How do you hold on to a surface that is both greasy and charged? That is the problem posed by our target, a YfiR family protein from Gammaproteobacteria. Its helices present isoleucines and aromatic rings, bordered by lysines, an arginine and a few acids. A binder has to cover the nonpolar part while leaving those charges either a partner or access to water.

Here is the target: MILLLCSPPLAADDFANEYKIKAGYLYNFTKFITWPEHDATTFNLCILGSDPFGILIDAIEKKTVKDRPIRVLRLNGFDQKIHCHIIFTGTAEGRVKNLTSQHGSIKTLTVGESQDFAAQGGMIGFVNREGRIKLQINPDAIRQGGLKISAKLLEVAEILRSTGHE

And here is the starting design, a minibinder of 77 residues: QKIFTVEEIREKARKVPGKLPKLFERFLKARKKYLKSGSEEDREEFADAMLDLVAEFAAVPESKVGASLEEFFKTFQ

Predicted starting complex, target first:
């Protein structure tokens, strides 16, 4: 039982590099995507289901989006009373419409890490390309969701186009 | 596969316009302090500095930096 004798990883090495990168991307989205004006007092980053980030993403609560403090909300399931500006999910299941906020004036950015998340109607998917995490972005889905995305973020992303393109 | 030295990464960050050089130095300082102290306050500052750095790094094309985020974090595992 050699595995039972292994020392746990050192504290600085406990942060999975994948989720360091993805946490930074979630913060990046708050800087480069614009939500329509609303009266919410916080900017809500919702993690639906398993939380792979742990304390890495908690540091985002020290930051603001247009003077609103960011709040990390950890959800076990869909709750119609929770207003999310971002929903992150690790699940490959379901349609992205089941991830949207129930509050009509608050628009939701959907983010997934399944390889086909954006292709199945999600807004932003984390995809693996040759061992590197890349963004796959559907700009039409973002626009239809009432959000605006900076050209700076599009410059570093794979663009998925849902309309005909030669 | 490629593992850069800290100085190589510093040089790459210096060549990018904007906040990346300052955020990289803040990250190095916060990481060193946390690895030495292990305190909760230093861990929170390290996580905060790391989020700022990665968010800025992610906004710059890899060709302009000369490294990916994955290559960067191999140096700091």
């Amino acid at each position: 039982m050699i595995l039972l004798l292994c020392s746990p990883p050192l504290a600085a090495d406990d942060f999975a590099n994948e989720y360091k990168i993805k946490a930074g991307y979630l913060y990046n989205f708050t800087k480069f995507i614009t939500w329509p004006e609303h009266d919410a007092t916080t900017f809500n980053l919702c993690i639906l289901g398993s939380d792979p980030f742990g304390i890495l993403i908690d540091a985002i609560e020290k930051k603001t989006v247009k003077d609103r403090p960011i709040r990390v909300l950890r959800l076990n399931g869909f709750d119609q009373k929770i207003h999310c500006h971002i929903i992150f999910t690790g699940t490959a299941e379901g349609r992205v419409k089941n991830l949207t906020s129930q509050h009509g004036s608050i628009k939701t950015l959907t983010v997934g890490e399944s390889q086909d998340f954006a292709a199945q109607g999600g807004m932003i998917g984390f995809v693996n390309r040759e061992g590197r995490i890349k963004l796959q972005i559907n700009p039409d889905a973002i626009r239809q969701g009432g959000l605006k995305i900076s050209a700076k973020l599009l410059e570093v992303a794979e663009i998925l186009r849902s309309t005909g393109h030669e | 596969q490629k593992i850069f030295t800290v100085e190589e990464i510093r040089e790459k960050a210096r060549k990018v316009p904007g906040k990346l050089p300052k955020l990289f130095e803040r990250f190095l300082k916060a990481r060193k302090k946390y690895l030495k102290s292990g305190s909760e306050e230093d861990r929170e500052e390290f996580a905060d500095a790391m989020l700022d750095l990665v968010a800025e790094f992610a906004a710059v094309p890899e060709s302009k930096v000369g490294a990916s985020l994955e290559e960067f974090f191999k140096t700091f595992q």

Nobody has measured binding here; every structure and effect comes from a structure prediction model. Each step mutates the best design so far, which we call the incumbent.

We begin with S to D at position 68, where a serine in a binder loop rests against target R132. With this mutation in place, predicted binding falls steeply, and the model cannot place the binder with confidence. An acid beside an arginine sounds attractive, but binder E62 and E71 already pair with R132, so another charge may only crowd the area.

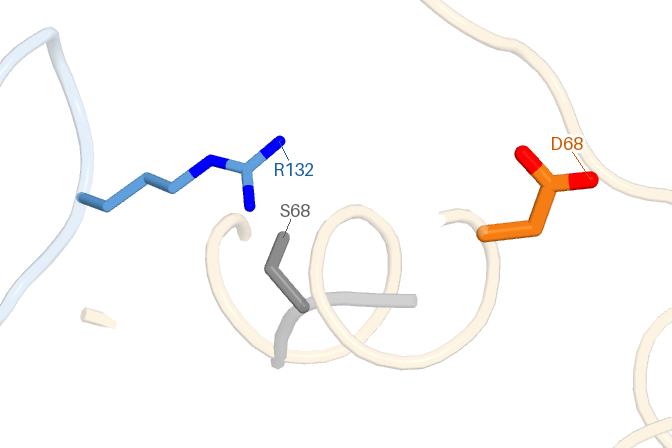
S to D at position 68, overlaid on the earlier pose near target R132, with the old side chain gray, the new one orange and the target blue. Only one of the repeated predictions is pictured each time, with dashes for its possible hydrogen bonds; the text goes by what most predictions agree on, which may be fewer bonds.

The next step combines M to L at position 50 with E to D at position 70. The methionine touches target K20 and L56; the glutamate lies against target I21 and R132 and hydrogen bonds to the backbone of I133. The modelled grip is greatly loosened. Leucine keeps only K20, while aspartate keeps R132 and the hydrogen bond but loses I21. Shorter reach may be the trouble, though we cannot say which mutation matters more.

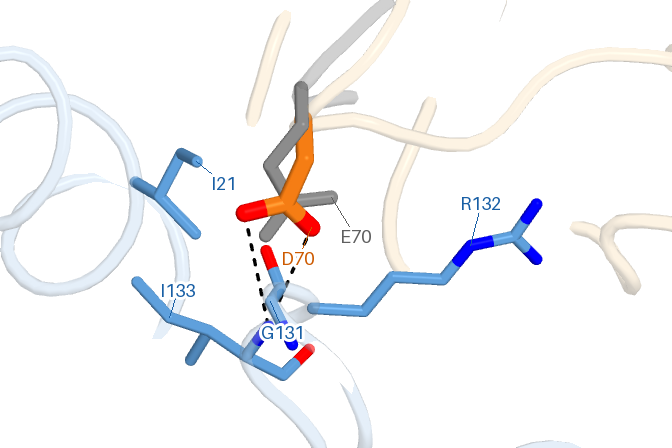
E to D at position 70, with target I21, G131, R132 and I133.

Now take K to R at position 64, a loop lysine that forms a salt bridge with target E155. Given this mutation, the model expects improved binding, and the variant becomes the incumbent. The arginine has no lasting partner on the target. Elsewhere, binder L35 gains target L10 and D13, and binder A47 gains target F15. Perhaps the binder settles a little differently.

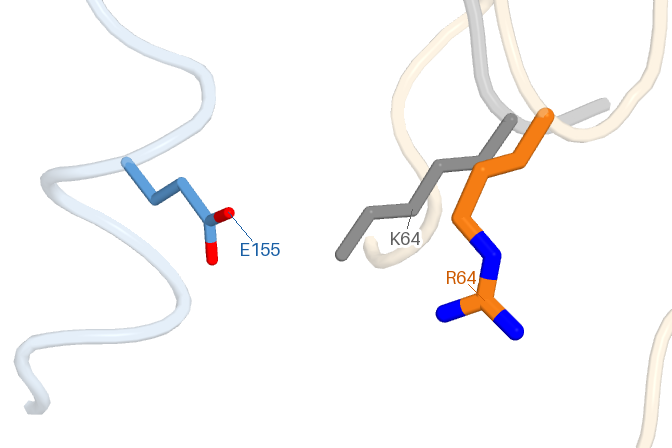
K to R at position 64, with target E155.

Then comes A to F at position 13, in the binder's first helix, where the alanine makes no regular contact with the target. Predicted binding rises, and we carry F13 forward alongside R64. The phenylalanine does not engage the target either, so the contacts leave this gain unexplained.

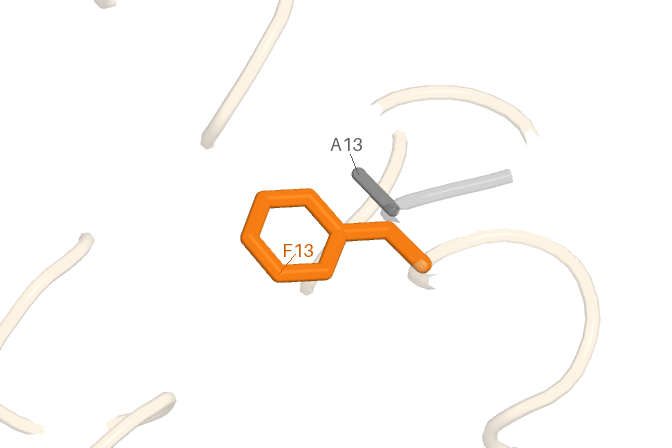
A to F at position 13, with no target residue near enough to draw.

We next pair L to V at position 51 with Q to M at position 77. The leucine, in the third helix, sits among target A23, A59, I60 and K63, while the terminal glutamine grazes target N17. The computed grip is kept about as it was, and the incumbent stays. Valine touches target Y27 and I60, and methionine still only brushes N17. One set of nonpolar contacts seems to stand in for another.

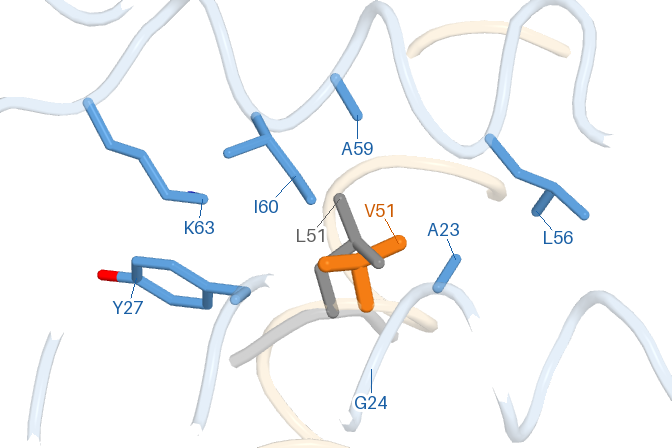
L to V at position 51, with target A23, G24, Y27, L56, A59, I60 and K63.

Consider P to W at position 61, a loop proline nestled against target E155 and V156. Here the model expects diminished binding. Tryptophan retains V156 but gives up E155. Proline restricts the backbone, so the loop may lose its shape as well as a compact fit.

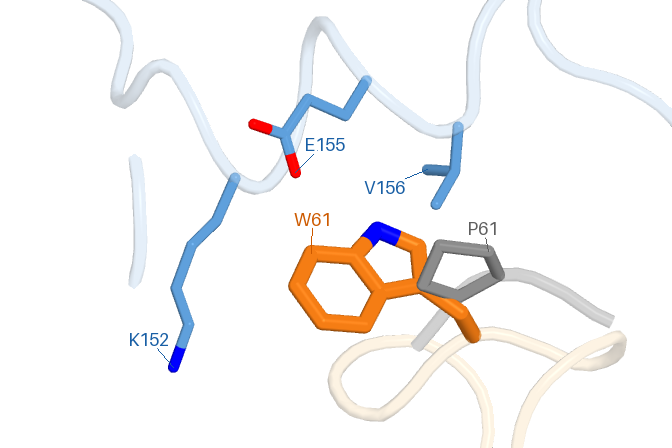
P to W at position 61, with target K152, E155 and V156.

In the fourth helix, we try E to F at position 70, replacing the glutamate that meets target I21, R132 and the I133 backbone. Predicted binding drops sharply, and no reliable arrangement of the complex emerges. A phenyl ring cannot take over a carboxylate's hydrogen bonding, which is probably part of the cost.

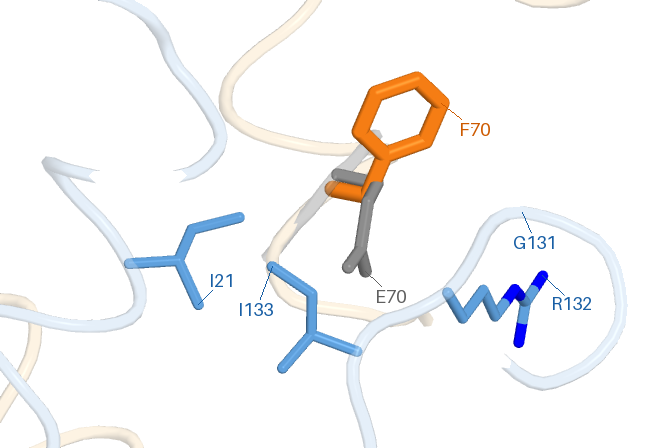
E to F at position 70, overlaid on the earlier pose with target I21, G131, R132 and I133.

This step makes L to V at position 51 alone, again removing the leucine that touches target A23, A59, I60 and K63. The modelled hold is essentially unchanged, so the incumbent keeps leucine. Valine once more meets target Y27 and I60, and binder A47 picks up target I55. This patch appears to accept either aliphatic side chain.

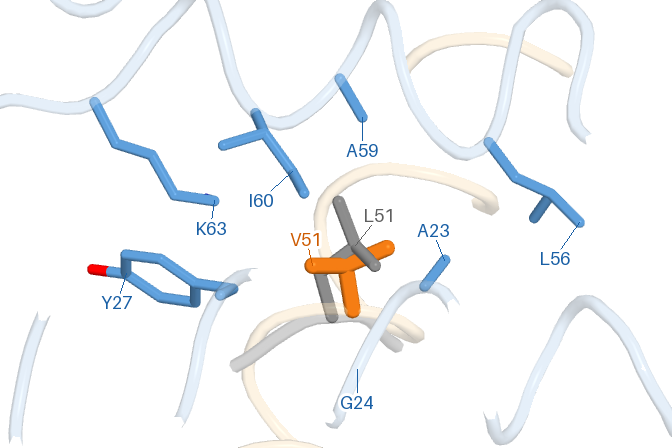
L to V at position 51 alone, amid target A23, G24, Y27, L56, A59, I60 and K63.

Now we combine S to V at position 68 with F to E at position 73. The serine leans on target R132, and the phenylalanine covers target N17, K20 and I21. Given both mutations, the model expects much weaker binding and finds no convincing placement. Putting a charge against I21 could be costly, as could a branched side chain in the loop; this step cannot separate them.

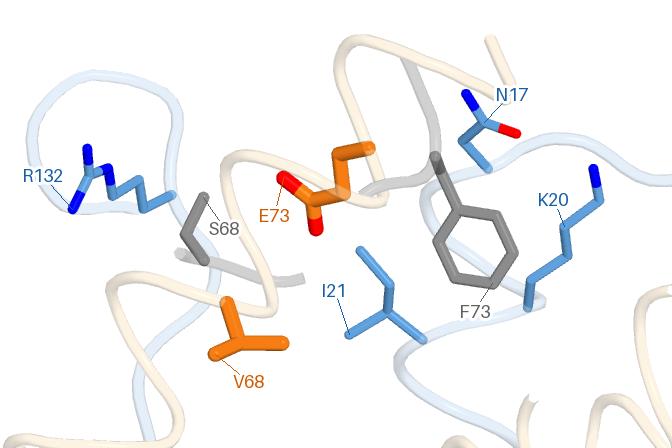
F to E at position 73 and S to V at position 68, overlaid on the earlier pose with target N17, K20, I21 and R132.

Next is E to V at position 56, a third-helix glutamate that only skims target K31 in the incumbent. With valine in place, predicted binding falls. The new side chain makes no consistent target contact. Even a loose attraction to the lysine may have helped, and valine is also less comfortable in a helix.

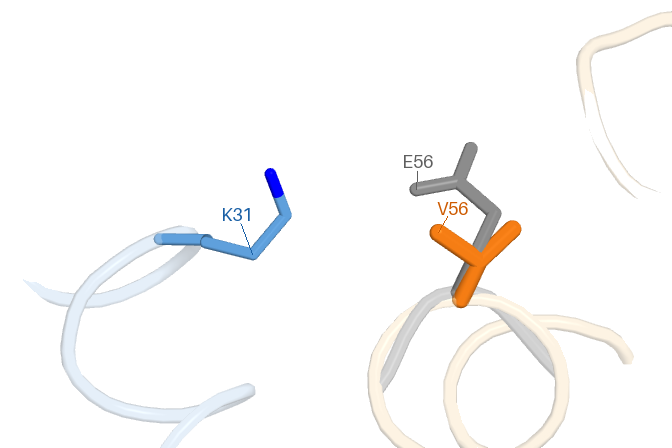
E to V at position 56, with target K31.

Back at the serine beside target R132, the binder is altered by S to E at position 68. Its predicted grip is severely loosened, and its position becomes uncertain. The longer acid fares like the shorter one. Since the valine variant also suffered, albeit with a second mutation, this loop may need something small and neutral.

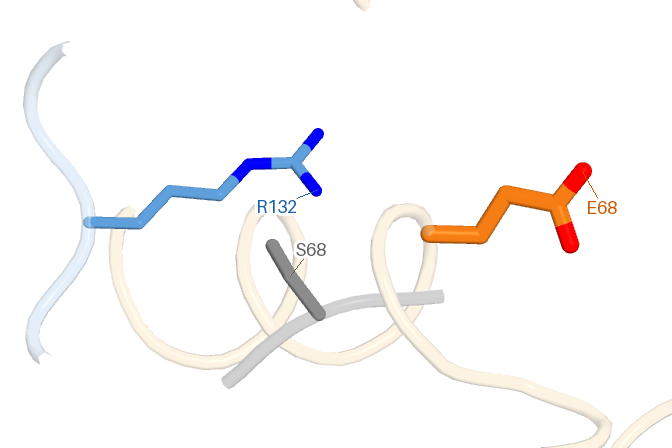
S to E at position 68, overlaid on the earlier pose with target R132.

What about E to L at position 70, where glutamate contacts target I21, R132 and the I133 backbone? The model expects greatly diminished binding. Leucine scarcely reaches R132, the hydrogen bond is gone, and the binder shifts: its L35 leaves target A12, and its R43 and M50 leave target F15. Taken with the aspartate and phenylalanine variants, this suggests that both length and a polar tip matter.

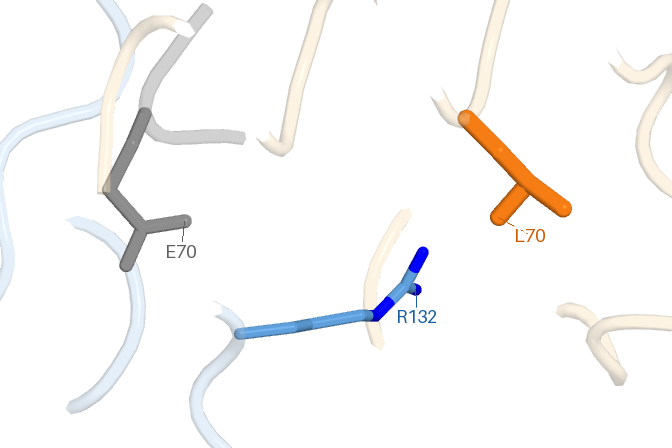
E to L at position 70, with the old binder overlaid on the new pose beside target R132.

Along the third helix, we make E to N at position 44 and D to S at position 52. The glutamate lightly touches target A59 and K62, and the aspartate forms a salt bridge with target K63. Computed binding falls a long way, leaving no trustworthy structure to inspect. Removing both acids plausibly weakens attraction to these lysines, but neither mutation can be blamed alone.

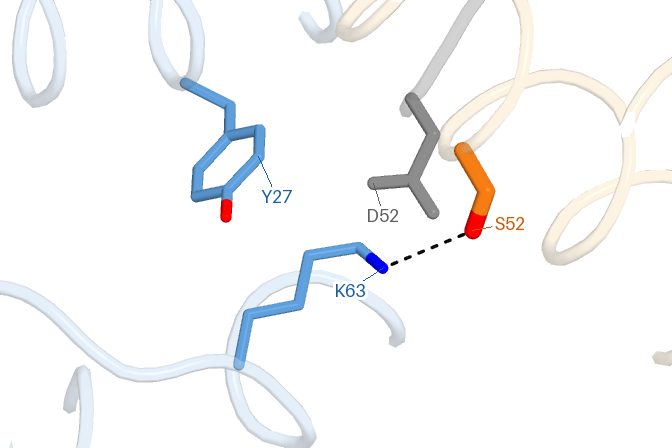
D to S at position 52, with target Y27 and K63.

Another step joins A to L at position 55 with E to R at position 62. The alanine fits against target Y27 and N28, with a backbone hydrogen bond to N28; the loop glutamate forms salt bridges with target R132 and K134. The predicted hold is far looser, and the model cannot settle on a pose. Leucine may be too bulky, arginine may repel its positive neighbours, or both.

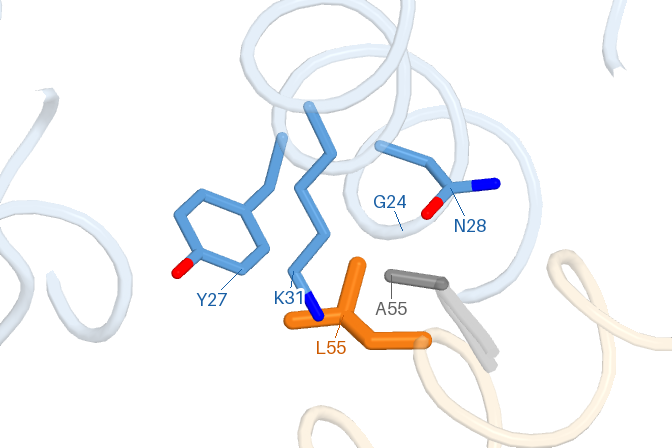
A to L at position 55, with target G24, Y27, N28 and K31.

Now take M to E at position 50 with D to M at position 52. In the incumbent, the methionine lies against target F15 and K20, and the aspartate pairs with target K63. Given these mutations, the model expects improved binding, and both join the incumbent. E50 stays against K20 and adds a salt bridge to it, while M52 trades a salt bridge for packing against target Y27 and K63. Together these apparently outweigh the contacts lost by binder L35 with target A12, and by binder R43 with target F15 and I55. We cannot divide the credit.

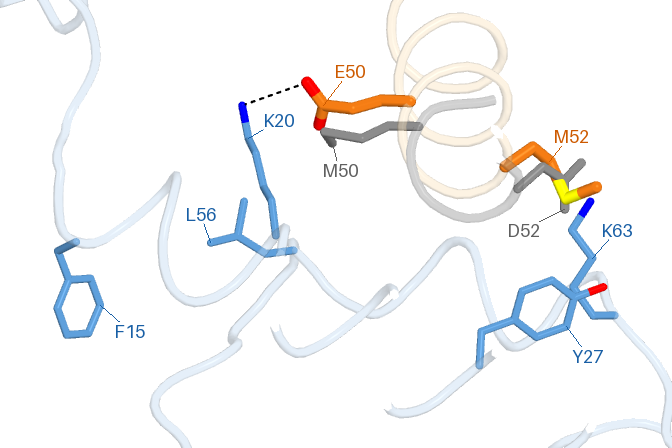
M to E at position 50 and D to M at position 52, with target F15, K20, Y27, L56 and K63.

We then try E to R at position 50, replacing the glutamate paired with target K20. With arginine in place, predicted binding plunges, and the binder has no dependable placement. Repulsion from the lysine is the likely reason.

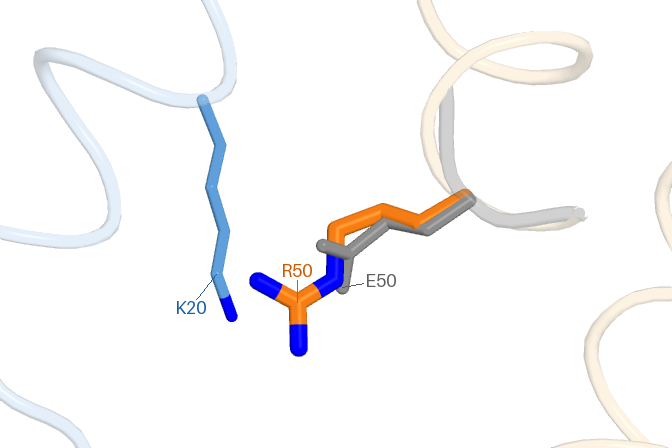
E to R at position 50, overlaid on the earlier pose with target K20.

The best design therefore carries A to F at position 13, M to E at position 50, D to M at position 52 and K to R at position 64. It is predicted to bind far better than the start, and its interface is modelled with confidence.

Here is its sequence: QKIFTVEEIREKFRKVPGKLPKLFERFLKARKKYLKSGSEEDREEFADAELMLVAEFAAVPESRVGASLEEFFKTFQ

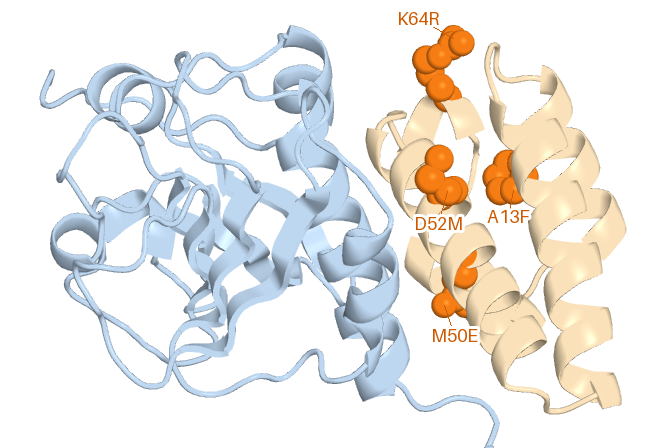
The whole final complex, with the target pale blue, the binder pale orange and the side chains that differ from the start as orange spheres.

So what does this target want? The predictions favor a nonpolar centre: leucine or valine at binder position 51 against target Y27 and I60, the small alanines at 55, 58 and 59 left in place, and binder L69 and F73 over target I21. Around that, they favor acids facing the target's positive residues, with binder E44 at K62, D48 at K63, and E62 and E71 at R132, and glutamate over valine at 56. They also favor binder E50 facing target K20 in combination with methionine at 52. Binder F13 and R64 help in the model without any lasting target contact.

Above all, the predictions favor keeping glutamate at binder position 70, reaching the backbone of target I133, with serine at 68 and proline at 61 in the preceding loop. They argue against nonpolar residues at 70, acids at 68, a bulky ring at 61 and a positive charge at 50. A nearby positive charge on the target is not reason enough to add an acid; the side chain also seems to need the room and the reach to meet it.